# Nanobody mutations at the N terminus of an NTF2 family protein

A phenylalanine near the target's N terminus is the landmark of this site, its ring surrounded by side chains from the nanobody's CDR1, CDR3 and framework. The target is a nuclear transport factor 2 (NTF2) family protein from Bacillaceae, and the binder is a 124-residue VHH. All structures and binding effects here are computed, and none has been checked by experiment.

Target sequence: MQFESLIVECAENCGNAPKKELLRDLTIAFAKNDTEFCINCMRDDIVWELIGQNRFEGIGEYKEALNDWKKHQVKHLIIHNIITHGNTASLNGTMILQNETKIDFCDVYNFGGFGKKAKIKKITSYVIKTI

Starting nanobody: QVQLQQSGGGLVQAGGSLRLSCAASGRTSSIDLMGWFRQAPGKEREFVGGIIAKTGTITYADSVRGRFTISRDDAKATVYLQMNSLKPEDTAVYYCATEVRLPSGKVIVFKVIWGQGTQVTVSS

Predicted structure:
């Protein structure tokens, strides 16, 4: 249970479909350091690849990576686009941290099944610190 | 906006009990979470326990599990912390907190609102 202040901006059609709503809520949870919500969206064999940085395999490593991310305090999350097609989706946005660091990112999601019960099997993240 | 008013607290001997109250007013339908934190002298503020407004799910810190109980009165928008079997190490300023969710067009604001704090002192 995490109490965090955060401003979220989201495009007009943000969350107007089940997978878009899930990915919006997941991204908000990540920015709020709500690790329980994030973990519950993942398969136990989740793979999270930060291109050019790290690769985390399995829910245990994913949880450790989320705990390390808790050092960053996000004050403003801007979700630019959420695109879904079949079992693949992408979300790009901007995070502004409390120390004014600006991070632009794009996450690509692969789901491990169909329907609302499908959990995330893989996340590929492209993360760029911009000034 | 949401305002919080705390009541209760005070001095009690070890083994005793106290009940804290946190009454919310204003736009209380915007409350997502209500909870209790404490801060002992020279220490960082720590989570004690909380409740998810929509589901009623309650979570406690390990240090207070089994001794402290959270309850609520939805009609009064009030959350209670019943503290039993109090120990000197429970001495702290106790804060009520809420997280509110404020949607407005394309923007959603999550804001943490803190109560004024109340002193709890447990003498040995």

Numbering is sequential along each chain and follows no antibody scheme. Residues belong to the binder unless marked as the target's.

At the start, L33, F37, A97 and V112 enclose target F3, while L33 and F47 rest against target M1. CDR3 runs alongside a target strand, with the backbones of K106, I108 and F110 hydrogen-bonded to those of target C10, V8 and L6, respectively. Each round mutates the running best, initially this design.

## Round 1: L33M/V109L/V112Y

For the L33M/V109L/V112Y variant, the predicted strength of binding shrinks sharply. No reliable bound arrangement emerges. Beforehand, L33 and V112 both press on target F3, while V109 only grazes the strand. A longer methionine or bulkier tyrosine may crowd the ring. The starting design stays.

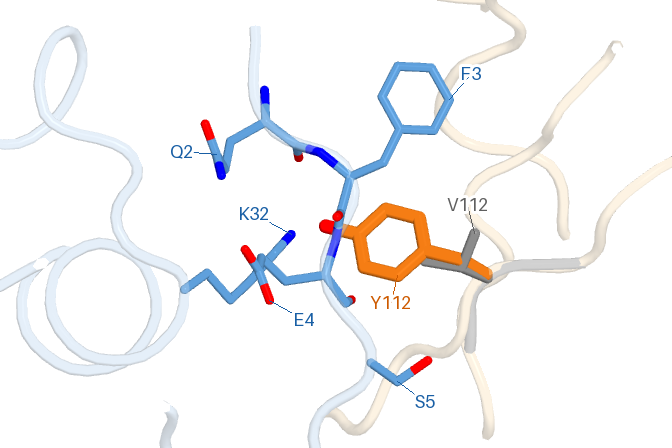
V112Y laid onto the earlier design's pose near target F3, E4 and S5, with the old side chain gray, the new one orange and target residues blue. In every panel, a dashed line is a polar contact in that particular model; the discussion ignores those that don't recur across predictions.

## Round 2: L33I/F110Y

Against the running best, the L33I/F110Y variant is predicted to bind more weakly. I33 still meets target M1 and F3, and Y110 adds target K32 to the phenylalanine's contacts, but E99 loses its hydrogen bond to the target E4 backbone. Isoleucine branches closer to the backbone than leucine and may shift the local fit. Neither mutation is kept.

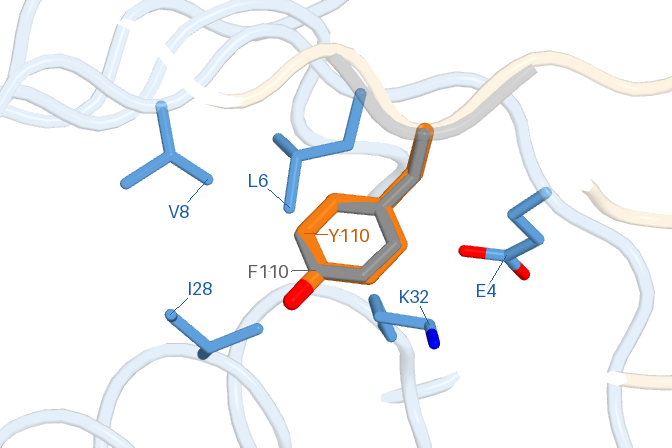
F110Y with target L6, V8, I28 and K32.

## Round 3: K106N/V107T/K111E

Within the binder, the K106N/V107T/K111E change increases its predicted affinity for the target. N106 keeps the backbone bond to target C10, and now also touches target A11 and hydrogen-bonds to the target E12 backbone. Positions 107 and 111 remain peripheral. Removing lysines may also suit this glutamate-rich stretch of the target. All three mutations enter the running best.

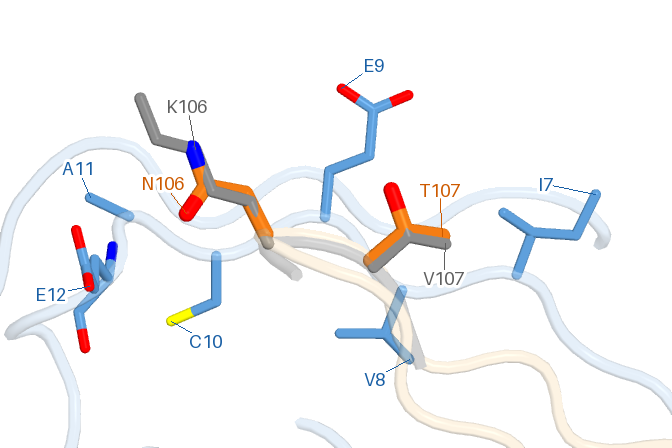
K106N and V107T along target I7 through E12.

## Round 4: E99N/F110Y

For the E99N/F110Y variant, the computed strength of binding grows. In CDR3, N99 trades a salt bridge with target K32 for a hydrogen bond, holds on to the target E4 backbone and gains contact with target F3. Y110 covers target L6, V8 and I28 and extends to target K32. Both add packing, which may explain the gain, and both carry forward.

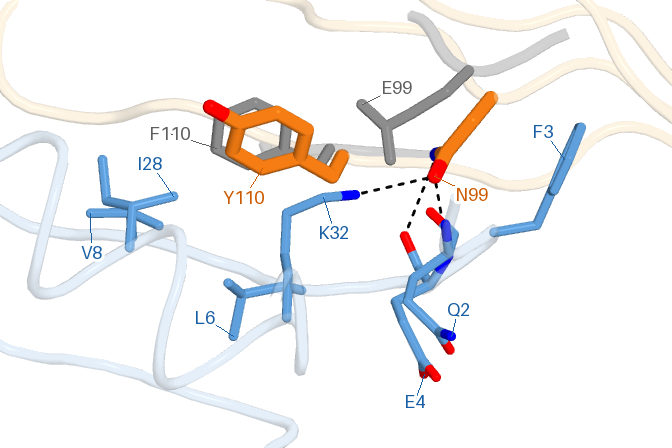
E99N and F110Y with target F3, E4, L6, V8, I28 and K32.

## Round 5: D32L/N99E/V109T

The D32L/N99E/V109T variant and the running best are expected to bind about equally. E99 recovers the salt bridge to target K32 and gives up target F3, plausibly an even exchange. Position 32 in CDR1 has no lasting contact, T109 only brushes the strand, and T59 newly meets target M1. The running best stands.

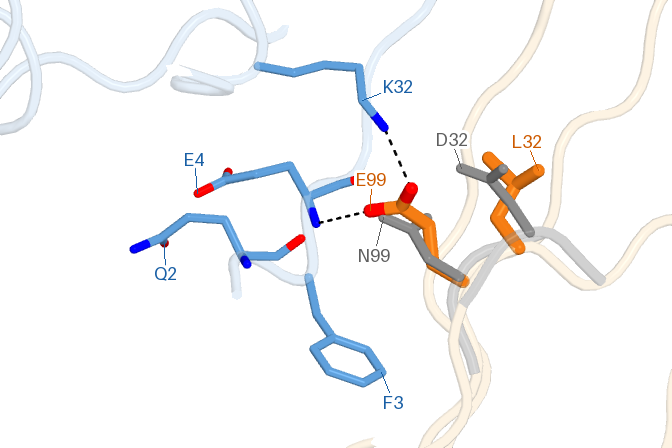
N99E and D32L, shown with target F3, E4 and K32.

## Round 6: N99D/N106K/T107V

The N99D/N106K/T107V change greatly decreases the binder's modelled affinity. The complex has no dependable pose, and the variant is dropped. K106 and V107 restore starting residues that previously fit along the target strand, so suspicion falls on D99. Aspartate cannot donate hydrogen bonds as asparagine does and lacks glutamate's reach, which may matter beside target E4 and K32.

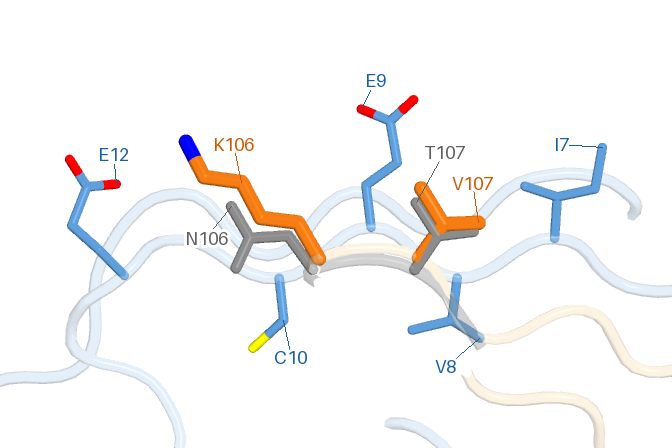
N106K and T107V beside target V8, E9, C10 and E12.

## Round 7: M34Y/T57W

For the M34Y/T57W variant, predicted binding strength falls steeply. Position 34 in CDR1 skims target F3 and position 57 in CDR2 skims target M1, both before and after. Elsewhere, I52 loses target M1 and N99 loses its bond to target E4, suggesting that the larger rings disturb their neighbours. Both are discarded.

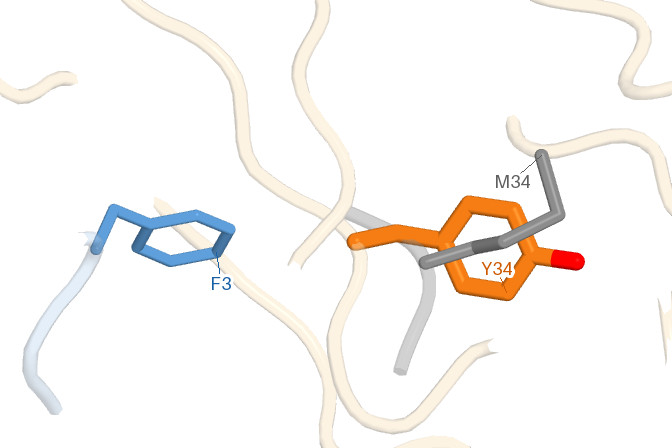
M34Y near target F3.

## Round 8: P103Q/V109T

Compared with the running best, the P103Q/V109T variant is predicted to bind about the same. Position 103 in CDR3 makes no persistent contact in either form, and threonine at 109 grazes target L6 just as the similarly shaped valine does. Nothing carries forward.

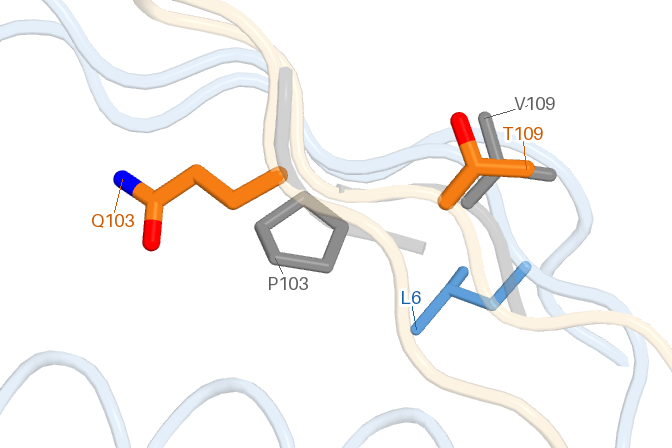
V109T and P103Q, shown with target L6.

## Round 9: N99E/L102D/P103Q

Within the binder, the N99E/L102D/P103Q change leaves computed affinity essentially unaltered. E99 again exchanges packing on target F3 for a salt bridge with target K32, and Y110 loses touch with that lysine. Positions 102 and 103 stay off the interface. The running best is unchanged.

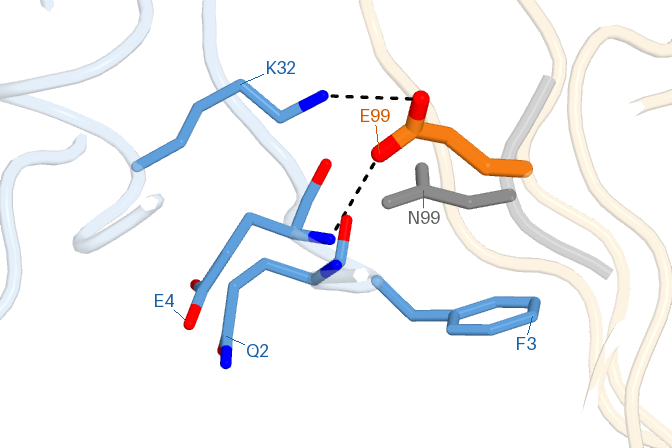
N99E among target Q2, F3, E4 and K32.

## Round 10: N99E/V100T/T107I

For the N99E/V100T/T107I variant, the expected strength of binding persists. E99 makes the same exchange and retains the bond to target E4. Position 100 has no stable contact, and I107 skims target I7, V8 and E9 as threonine does, so polarity there seems to matter little. The variant is not adopted.

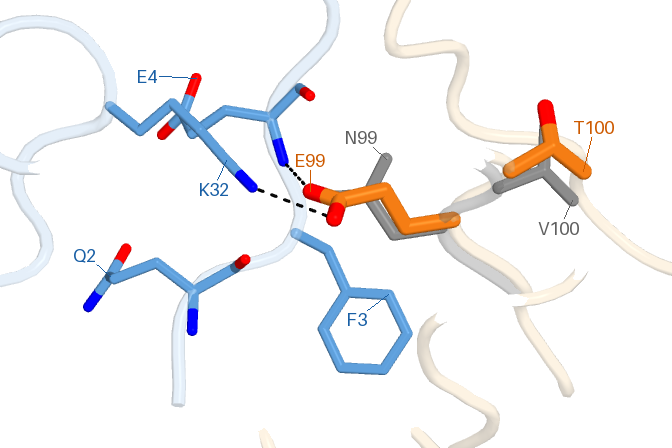
N99E and V100T, shown with target F3, E4 and K32.

## Round 11: N106F/E111I

Set against the running best, the N106F/E111I variant is predicted to bind far more weakly. F106 keeps the backbone bond to target C10 but lays a nonpolar ring against the charged target E12, while I111 remains marginal. N99 loses its bond to target E4. A new salt bridge from D32 to target K32 and a hydrogen bond from T57 to target E36 apparently do not compensate. The pair is dropped.

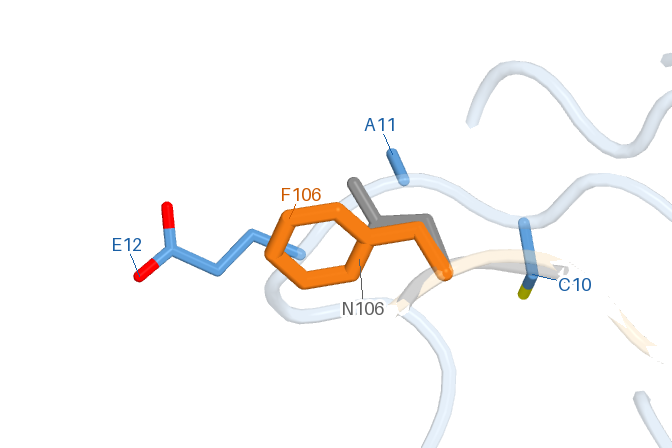
N106F beside target C10, A11 and E12.

## Round 12: N99Y/I108L/Y110R

The N99Y/I108L/Y110R change sharply decreases the binder's predicted affinity. No convincing complex forms, so only the old contacts offer clues. Tyrosine may be too large for N99's place beside target F3, and arginine brings charge to the nonpolar target L6, V8 and I28. I108L also alters a strand-pairing residue. None is kept.

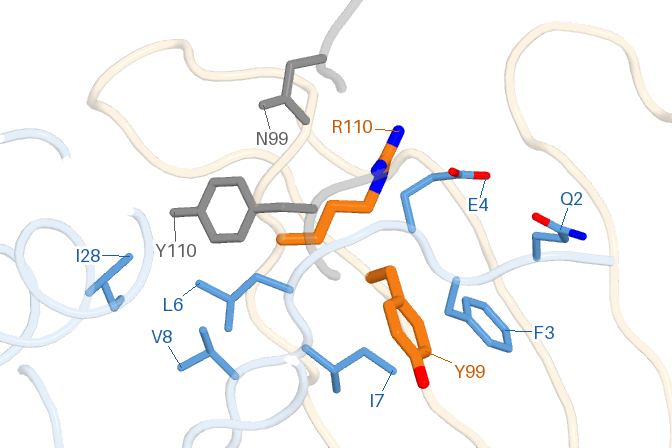
Y110R and N99Y with target F3, E4, L6, V8 and I28.

## Round 13: L33F/G50W/Y110E

For the L33F/G50W/Y110E variant, modelled binding strength shrinks greatly. The binder cannot be placed with confidence. F33 and, in CDR2, W50 add bulk where smaller residues adjoin target M1, while E110 replaces the ring on the target's hydrophobic patch with a carboxylate. Any of these could be responsible, and the running best stays.

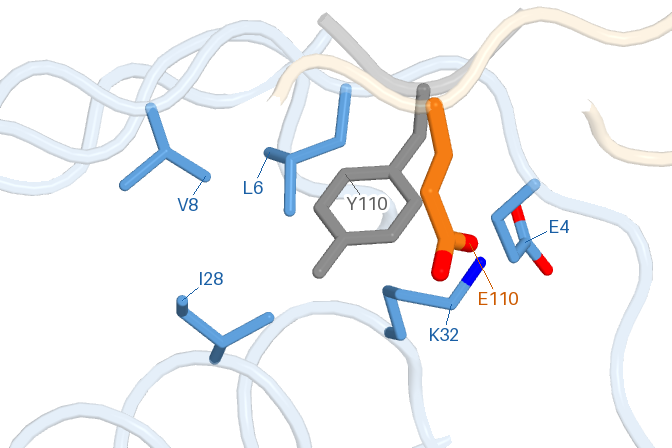
Y110E laid onto the earlier design's pose, with target L6, V8, I28 and K32.

## Round 14: T107L/I108F

Relative to the running best, the T107L/I108F variant is expected to bind much more weakly. Its pose is unresolved. T107 lies along the target strand and I108 pairs with target V8, so losing both strand-favoring, beta-branched residues may loosen that pairing, or the phenylalanine may not fit. Both mutations are discarded.

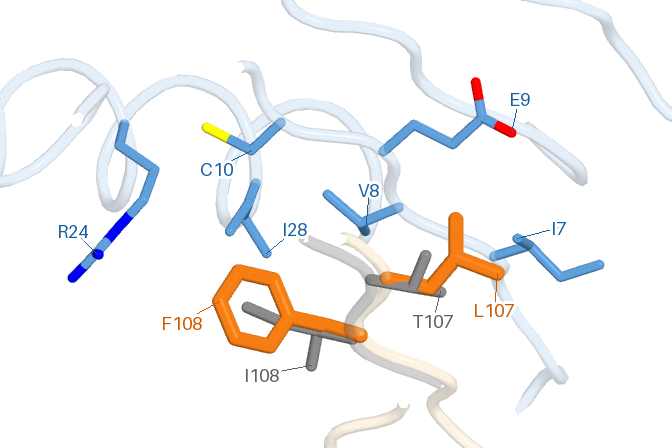
I108F and T107L with target V8, C10, R24 and I28.

## Round 15: V100T/L102E/P103Q

Within the binder, the V100T/L102E/P103Q change increases computed affinity. None of these CDR3 positions steadily touches the target before or after, so contacts do not explain the gain. Loop shape or charge may contribute, although the related mutations in rounds 8 to 10 come with no improvement. This variant becomes the running best.

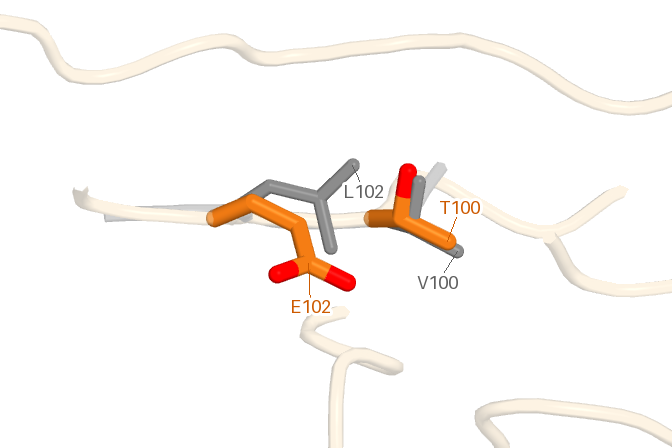
V100T and L102E, with no target residue close enough to be drawn.

## Round 16: G50A/I51F/N106D

For the G50A/I51F/N106D variant, predicted binding strength drops markedly. In CDR2, positions 50 and 51 lose their faint contact with target M1, and A50 now presses on target F3. D106 keeps the bond to target C10 and adds contact with target A11 and E12. Crowding at target F3 or repulsion from target E12 could outweigh the added contacts. The variant is set aside.

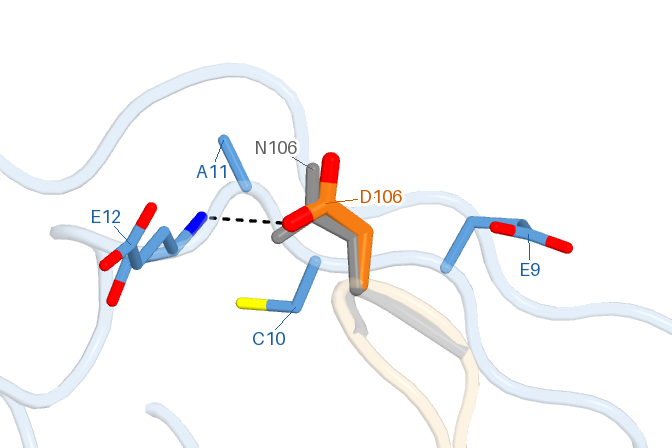
N106D beside target E9, C10, A11 and E12.

## Round 17: M34R/N99D

Versus the running best, the M34R/N99D variant is predicted to bind far more weakly. As in round 6, a design with D99 has no trustworthy pose. However, M34 only grazes target F3 and typically points into a nanobody's core, where arginine could disrupt the fold. Neither mutation carries forward.

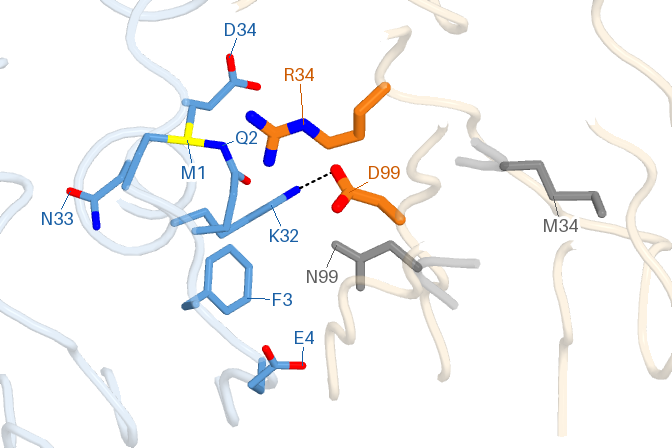
N99D and M34R with target M1, F3, E4 and K32.

## Round 18: L33I/T100L/N106K

The L33I/T100L/N106K change decreases the binder's expected affinity. I33 retains target M1 and F3, and L100 stays out of contact. K106 keeps its backbone bond while its packing shifts from target C10 to target A11 and E12. The contacts show no clear cause, though L33I also features in round 2's loss. The running best holds.

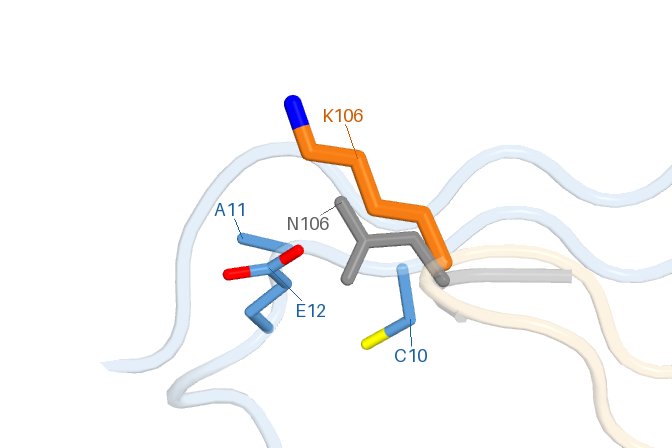
N106K beside target C10, A11 and E12.

## The final design

The best design overall comes from round 15 and carries E99N/V100T/L102E/P103Q/K106N/V107T/F110Y/K111E. It is predicted to bind far better than the start, with a confidently modelled interface.

Final nanobody: QVQLQQSGGGLVQAGGSLRLSCAASGRTSSIDLMGWFRQAPGKEREFVGGIIAKTGTITYADSVRGRFTISRDDAKATVYLQMNSLKPEDTAVYYCATNTREQSGNTIVYEVIWGQGTQVTVSS

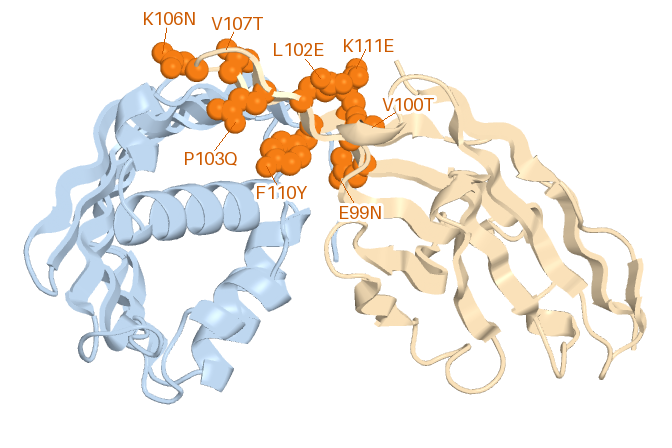
The whole final complex, with the target pale blue, the binder pale orange and side chains that differ from the start as orange spheres.

## What this target wants from a binder

The predictions favor a close-fitting hydrophobic cradle for target M1 and F3, built from L33, F37, F47, I52, A97 and V112. Leucine appears preferable at 33. Variants adding bulk at 33, 34, 50 or 112 all fare much worse, though each carries other mutations too.

They also favor a CDR3 that pairs with the target strand through the backbones of 106, 108 and 110. The best combination has a small neutral amide at 106, isoleucine at 108 and an aromatic ring at 110 over target L6, V8 and I28. At 99, either asparagine or glutamate links the target E4 backbone with target K32. Polar residues at 100, 102 and 103 help as a set, without steady contact.

On this modelled evidence, the choices to avoid are aspartate or tyrosine at 99, phenylalanine or aspartate at 106, replacements for I108, charge at 110, and crowding around target F3.